Student: The target is 4a-hydroxytetrahydrobiopterin dehydratase from Ottowia, or possibly one domain of it: MSTLPGWRTTTLNAAPAIEKHWRLPGFRQAMALAQAVADLAEQLNHHPDLLVSYGHCTVRWTTHDAGGVTALDLDAARHTDALAERLGATAHTA

The starting binder is a nanobody, numbered sequentially along its chain: EVQLVESGGGLVQAGGSLRLSCAASGSISNIAAMGWYRQAPGKQRVVVASITSGGGTVYSNSVKGRFTISRDNAKNTVYLQMNSLKPEDTAVYYCWLVLESLEEYWGQGTQVTVSS

A model of the two together, with the target as the first chain:
Amino acid sequence: MSTLPGWRTTTLNAAPAIEKHWRLPGFRQAMALAQAVADLAEQLNHHPDLLVSYGHCTVRWTTHDAGGVTALDLDAARHTDALAERLGATAHTA
Amino acid sequence: EVQLVESGGGLVQAGGSLRLSCAASGSISNIAAMGWYRQAPGKQRVVVASITSGGGTVYSNSVKGRFTISRDNAKNTVYLQMNSLKPEDTAVYYCWLVLESLEEYWGQGTQVTVSS
């Protein structure tokens, strides 16, 4: 068994999704994480929802064509964790 | 806890077919998705195909049109029909599932070897 620390299930457009919230020192740093995730999304050809606010970045993955969370989303979540770690973000549970 | 048992791997000539099966057992509730990953020698483990509890599917580009994932919900079993196999498909194939709790479980892996 492996886990995705800080990721939780939610509903997006009536479909299951997974999301995680990150803290950063300010808005520019939150945008930097969002940009890194955007670059990852282009590499994967699989795109998340991103929400940036002051000191926070929220990343939400789902597979729309499959109607929910698939292995692609779990992989994307693991890559997102690695990016956030390199950028000094800390997980934030609401 | 959940246990995953794969079967159906082996040696096959290029252009051939194999069917992988994976049965899940144990304390199974609220499976969100099941699927298959593969890991070629010296490579990272990558997604091959995944299927949601509602039947939606996703495939890697390298296997689209050749592989078909399916599931039998009554048996908690996922299948991978692999047609038109190529030497590049040689890998250890891992069964995978995730519960709605986001707990993931992995099989031990089954070797698929495609000879030219």

Where does it sit?

Tutor: Its CDR2 and framework face the target's stretch from A66 to R78, while CDR3 reaches the target's N-terminal residues and I18. All structures and binding effects here are computed, not measured. Each variant is compared with the template, the best design so far.

Student: The binder's T52 in CDR2 rests against target A66, and its E103 and Y105 in CDR3 touch target M1. Would T52Y/E103F/Y105N hurt its grip?

Tutor: Yes, predicted binding is far weaker, with no reliable bound structure. Tyrosine may crowd the target's A66 loop, but any of the three mutations could be responsible.

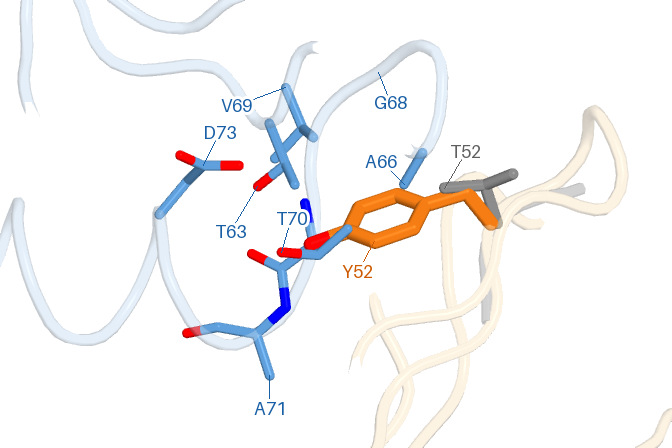
T52Y overlaid on the template's pose near target A66 and G68, with the old side chain gray, the new one orange and target residues blue. In every panel, a dashed line is a polar contact in that particular model; some don't hold up in repeat predictions, and the text doesn't count them.

Student: Is T52S/E100R/E104Q worth it? Besides T52's contact, binder E100 grazes target T9, and E104 hydrogen-bonds to target S2, touches L74 and forms a salt bridge with R78.

Tutor: Probably, yes. A gain is predicted, and this becomes the template. S52 hydrogen-bonds to the backbone of target A66, R100 makes a backbone hydrogen bond to target T9, and binder A33 and S50 now meet target T70. Q104 keeps the S2 backbone bond and L74 contact, but target R78 loses both the salt bridge and a hydrogen bond from binder Y37. Serine may let CDR2 settle closer, though its share isn't isolated.

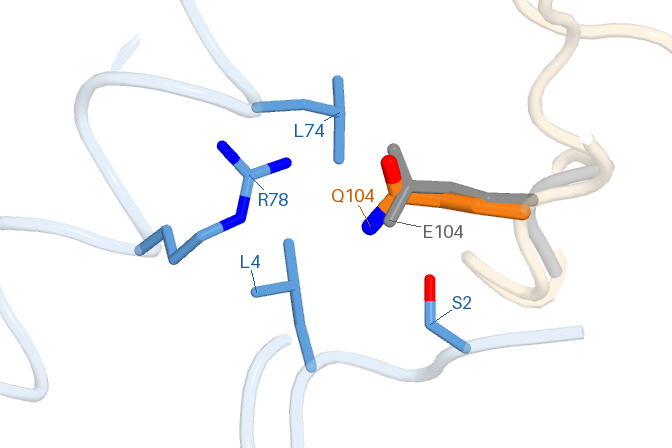
E104Q beside target S2, L4, L74 and R78.

Student: Binder S50 in CDR2 lies against target T70 and A71, hydrogen-bonding to A71's backbone, and Y105 touches target M1. Where does S50V/Y105T stand?

Tutor: Far behind the template in the predictions, with no convincing placement. Valine lacks serine's hydroxyl and adds a branch, though losing the tyrosine could also matter.

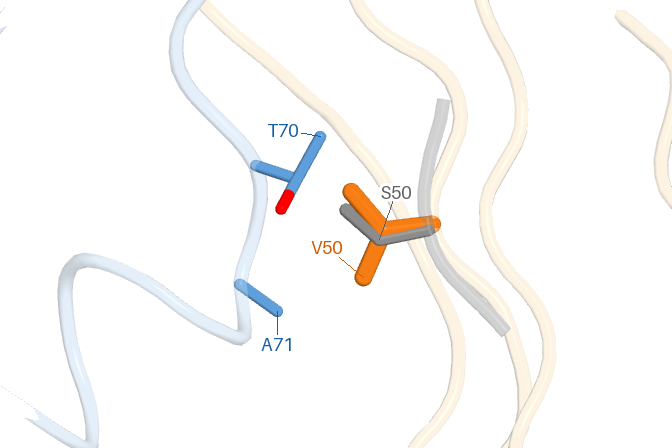
S50V overlaid on the template's pose at target T70 and A71.

Student: Does S50T/Q104K gain or lose affinity? It changes the same serine, plus the glutamine touching target S2 and L74.

Tutor: It is predicted to lose a great deal, and the pose is uncertain. Threonine keeps a hydroxyl, but its methyl may not fit. Lysine could also be repelled by target R78.

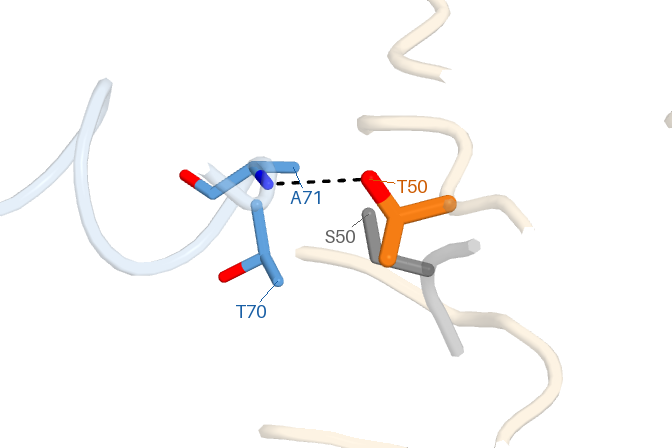
S50T beside target T70 and A71.

Student: Binder S50 and S52 hydrogen-bond to the target backbone at A71 and A66. Would S50I/S52D weaken binding?

Tutor: Yes, sharply, by prediction, and no dependable complex emerges. Both donor hydroxyls disappear. Every replacement of S50 so far is bulkier, suggesting a tight spot, though each comes with another mutation.

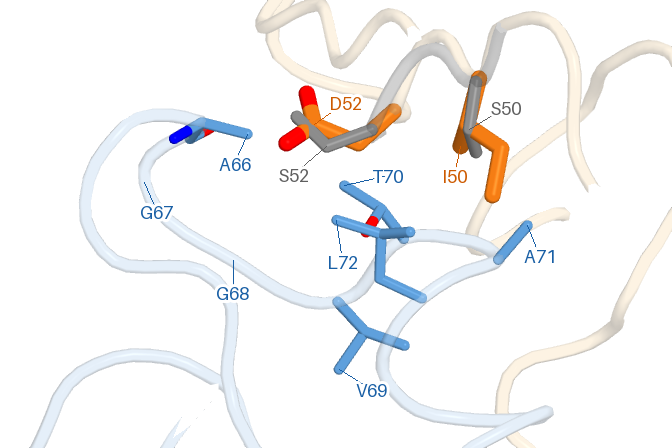
S50I/S52D overlaid on the template's pose along target A66 to L72.

Student: Binder A33 in CDR1 touches target T70. Is A33S alone worthwhile?

Tutor: Probably not; predicted binding falls steeply, leaving no trustworthy pose. A hydroxyl might be awkward to bury there, but the contacts don't explain so large an effect.

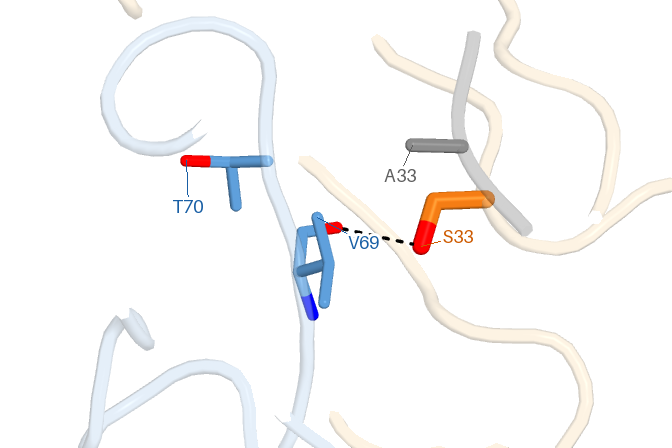
A33S beside target V69 and T70.

Student: How does A33L/G56P/Y105N compare? Binder A33 meets target T70, G56 in CDR2 skims target A66, and Y105 touches target M1.

Tutor: It is predicted to trail badly, without a settled binding mode. Leucine may be too large, proline may distort the CDR2 turn, and asparagine removes an aromatic ring. Their effects can't be separated.

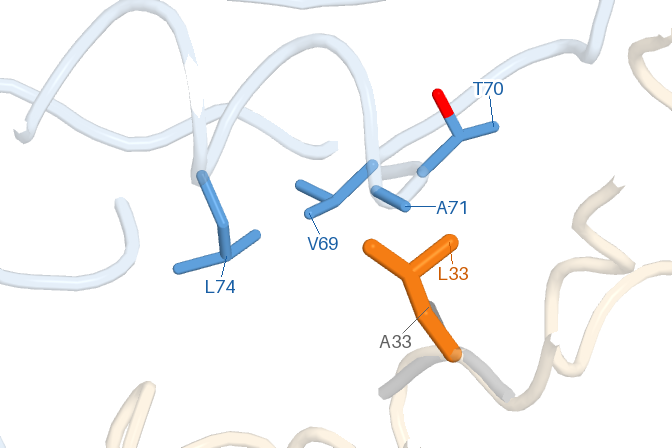
A33L overlaid on the template's pose near target V69, T70, A71 and L74.

Student: In CDR3, binder V98 touches target L74, and L102 nestles among target W7, R8, T9 and I18. Is V98K/L102F a gain or a loss?

Tutor: A large predicted loss, with no reliable docking. Lysine brings a charge to a hydrophobic contact, and a rigid ring may fit the pocket poorly.

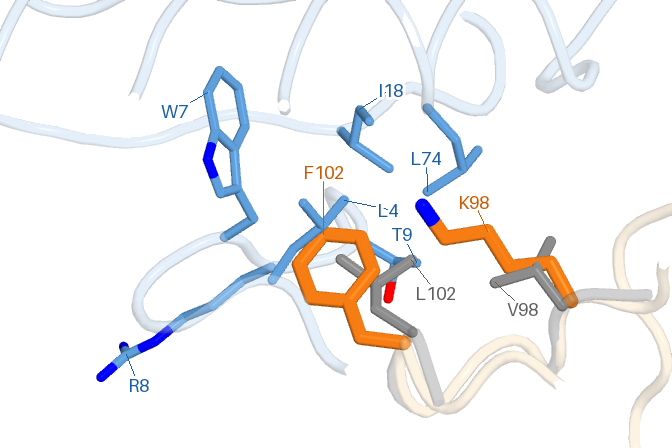
V98K/L102F overlaid on the template's pose near target W7, I18 and L74.

Student: Would L102M alone, in that same pocket, hurt the grip?

Tutor: Yes, on this template predicted binding is much weaker, and the placement is unresolved. Methionine is hydrophobic and about leucine's size, so the contacts offer no clear explanation.

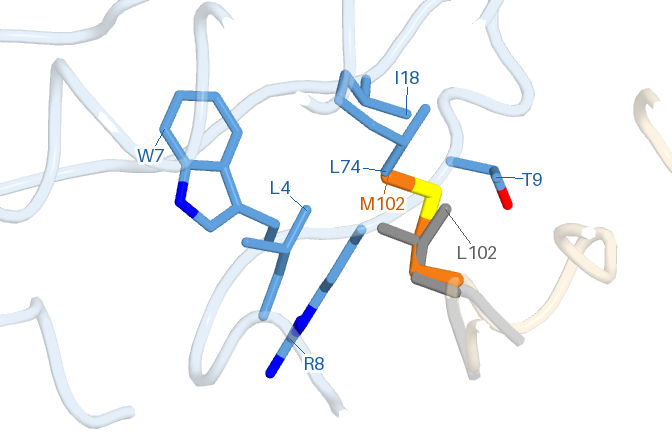
L102M overlaid on the template's pose among target W7, R8, T9 and I18.

Student: What about S52Y/Q104F/Y105P? Those binder residues currently contact target A66, S2 and L74, and M1, respectively. Worth it?

Tutor: Probably not; a steep fall is predicted, with no credible pose. Tyrosine may again crowd the A66 loop, while phenylalanine and proline could disturb how CDR3 lies along the target's N-terminus.

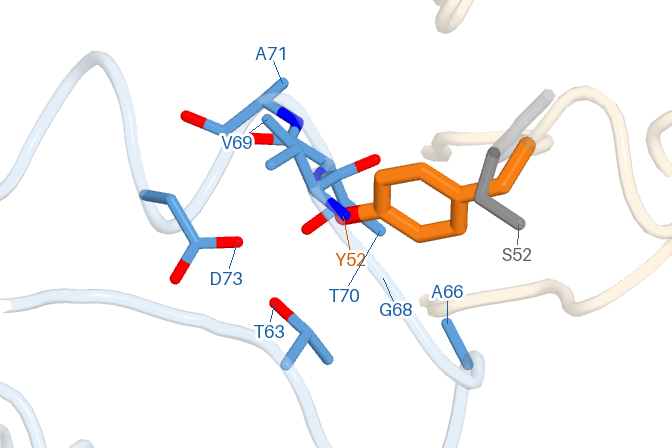
S52Y overlaid on the template's pose near target A66, G68 and T70.

Student: Binder A33 touches target T70, while S52 and R100 hydrogen-bond to target A66 and T9. Where does A33T/S52V/R100Q stand?

Tutor: Behind the template in predicted binding. T33 hydrogen-bonds to the backbone of target V69, but V52 trades its bond for contact with target G68, and Q100 only brushes target T9. In the framework, binder Y37 loses target D75 and V47 loses target L72. The added branches may shift the binder off those contacts.

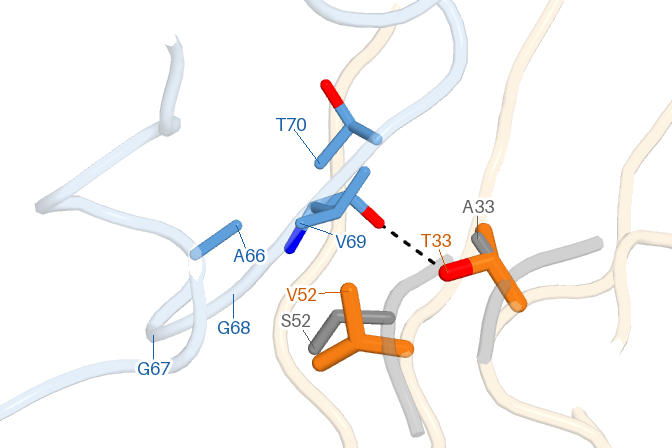
A33T/S52V along target A66 to T70.

Student: Binder V58 in CDR2 lies against target T70 and L72, R100 bonds to target T9, and Q104 contacts target S2 and L74. Does V58I/R100E/Q104E gain or lose affinity?

Tutor: It gains predicted affinity and becomes the template. I58 meets the same two residues, perhaps filling the space better. E100 keeps the backbone bond to target T9, so that bond doesn't need arginine. E104 hydrogen-bonds to target T3 and restores the R78 salt bridge. Either packing or charge could explain the gain. Only T52S and V58I now differ from the start.

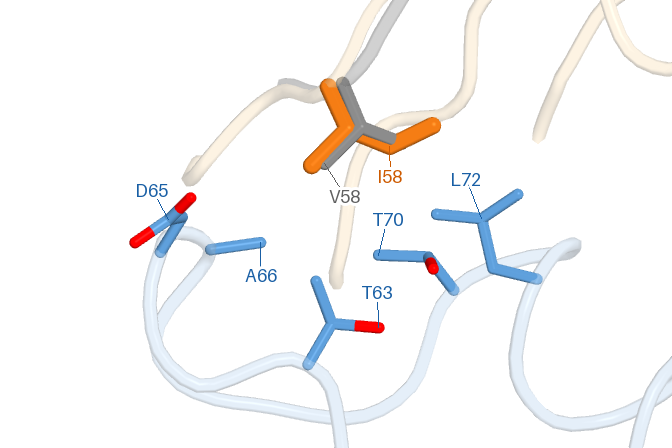
V58I near target A66, T70 and L72.

Student: Would G56H/I58L/L102Y weaken the hold? Binder G56 skims target A66, I58 touches target T70 and L72, and L102 occupies the pocket by target W7 and I18.

Tutor: Yes, greatly, in the predictions, and the complex is poorly defined. Another aromatic at 102 may mean another poor fit, but losing glycine's flexibility or isoleucine's shape could contribute.

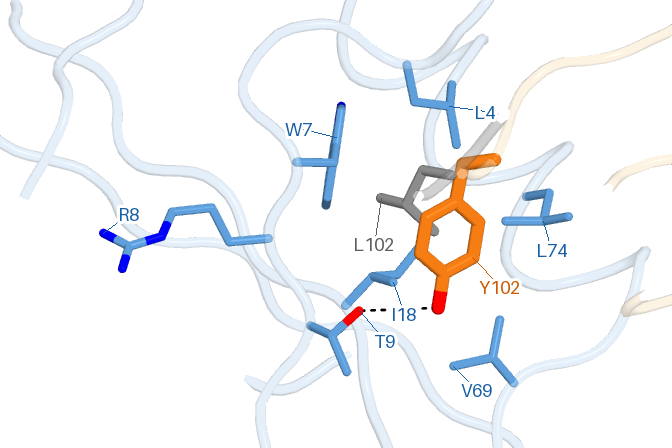
L102Y near target L4, W7, T9 and I18.

Student: Binder S52 now touches target G68 as well as bonding to A66's backbone. Is S52D alone worth trying?

Tutor: Probably not; predicted binding drops heavily, with no firm pose. Aspartate can't donate serine's hydrogen bond, and its charge probably sits badly near backbone carbonyls.

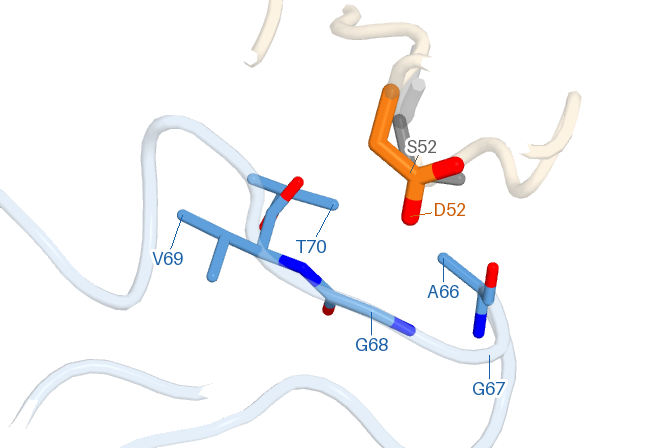
S52D overlaid on the template's pose along target A66 to T70.

Student: Binder E104 hydrogen-bonds to target T3 and pairs with R78. Where does E104D stand?

Tutor: Far behind, by prediction, and without a dependable placement. The charge is unchanged, so reach may matter: aspartate is one carbon shorter, whereas glutamine, tolerated earlier, matches glutamate's length.

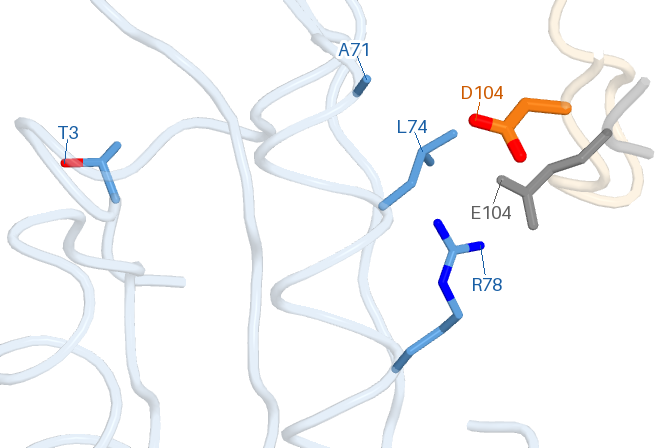
E104D near target T3, L74 and R78.

Student: Binder A32 in CDR1 makes only glancing contact with target V69. Does A32L gain or lose?

Tutor: It gains predicted affinity and is carried forward. L32 settles against target P16 and V69, probably covering hydrophobic surface that alanine can't reach. As a lone mutation, it earns the credit.

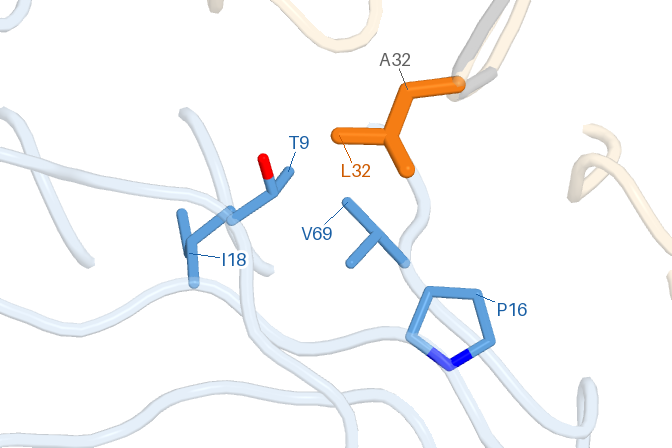
A32L among target T9, P16, I18 and V69.

Student: Binder L102 still touches target W7, R8, T9 and I18, while E103 now has no consistent contact. Would L102M/E103V hurt?

Tutor: No, it is predicted to improve binding, and it becomes the template. M102 touches target L4, W7, R8 and I18 and forms a backbone-to-backbone hydrogen bond with L4. V103 meets target M1, binder E104 adds contacts with target S2 and L4, and binder A33 reaches target V69, although E100 loses its bond to target T9.

CDR3 seems to lie more snugly along the target's N-terminus. Since L102M alone fares badly on an earlier template, methionine may depend on V103 or on the intervening changes.

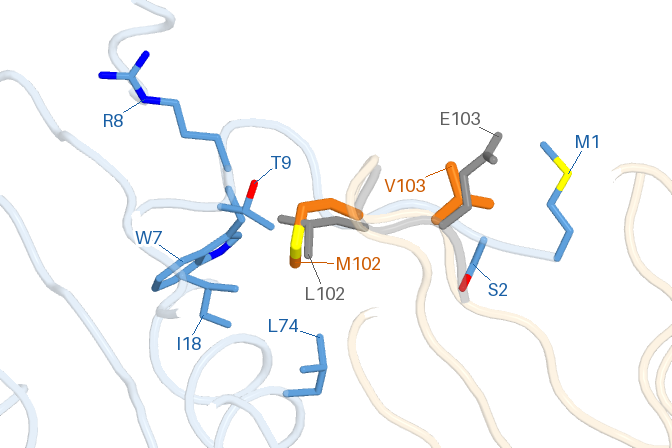
L102M/E103V near target M1, W7, R8 and I18.

Student: Is I51V/G56R/E104K worth it? Binder I51 in CDR2 has no lasting target contact, G56 skims target A66, and E104 contacts target S2 and L4 and pairs with R78.

Tutor: Probably not; a large fall is predicted, with no reliable bound structure. Lysine replaces attraction to target R78 with likely repulsion, though the CDR2 mutations may share the blame.

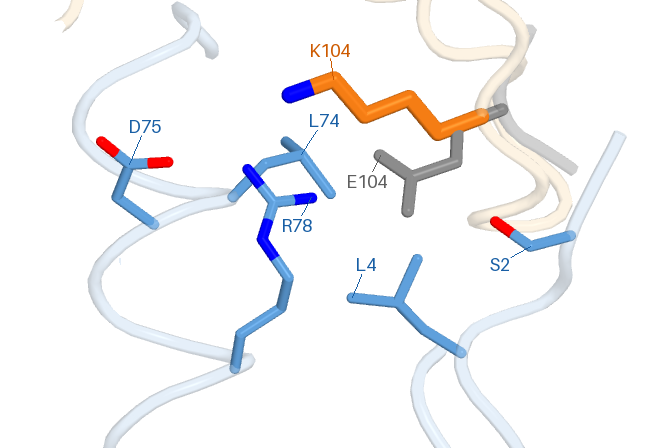
E104K overlaid on the template's pose near target S2, L4 and R78.

Student: Which design is best overall?

Tutor: The one carrying A32L/T52S/V58I/L102M/E103V. Its predicted binding is far better than the start's, and its interface is modelled with confidence: EVQLVESGGGLVQAGGSLRLSCAASGSISNILAMGWYRQAPGKQRVVVASISSGGGTIYSNSVKGRFTISRDNAKNTVYLQMNSLKPEDTAVYYCWLVLESMVEYWGQGTQVTVSS

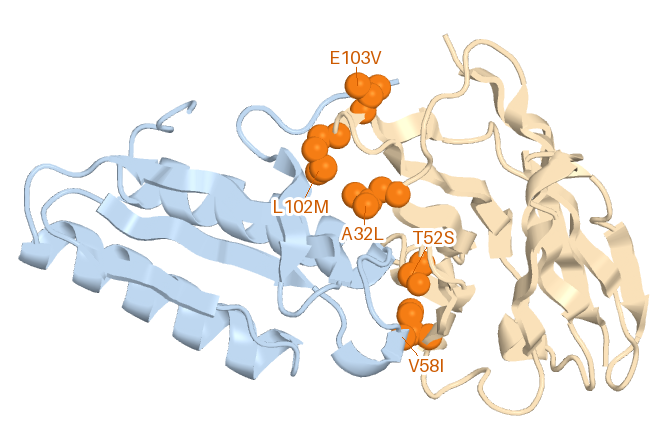
The final complex, with the target pale blue, the binder pale orange and side chains that differ from the start as orange spheres.

Student: So what does this target want from a binder?

Tutor: The predictions favor small residues against its A66 to A71 stretch: alanine at binder position 33, and serines at 50 and 52 to hydrogen-bond with the target backbone. Around them they favor aliphatic side chains, with L32 on target T9 and V69, I58 on target T70 and L72, and V98 on target L74. Binder Y37, V47 and W96 surround target A71, though they are never varied.

In CDR3, they favor methionine at 102 paired with valine at 103, against the target's N-terminal residues and I18, with Y105 kept on target M1. Glutamate at 104 has the length and charge to pair with target R78.

They disfavor aspartate at binder positions 52 or 104, and serine at 33. On weaker evidence, from combined mutations, they also disfavor extra bulk at 33, 50, 52 or 56, aromatics at 102, and lysine at 98 or 104.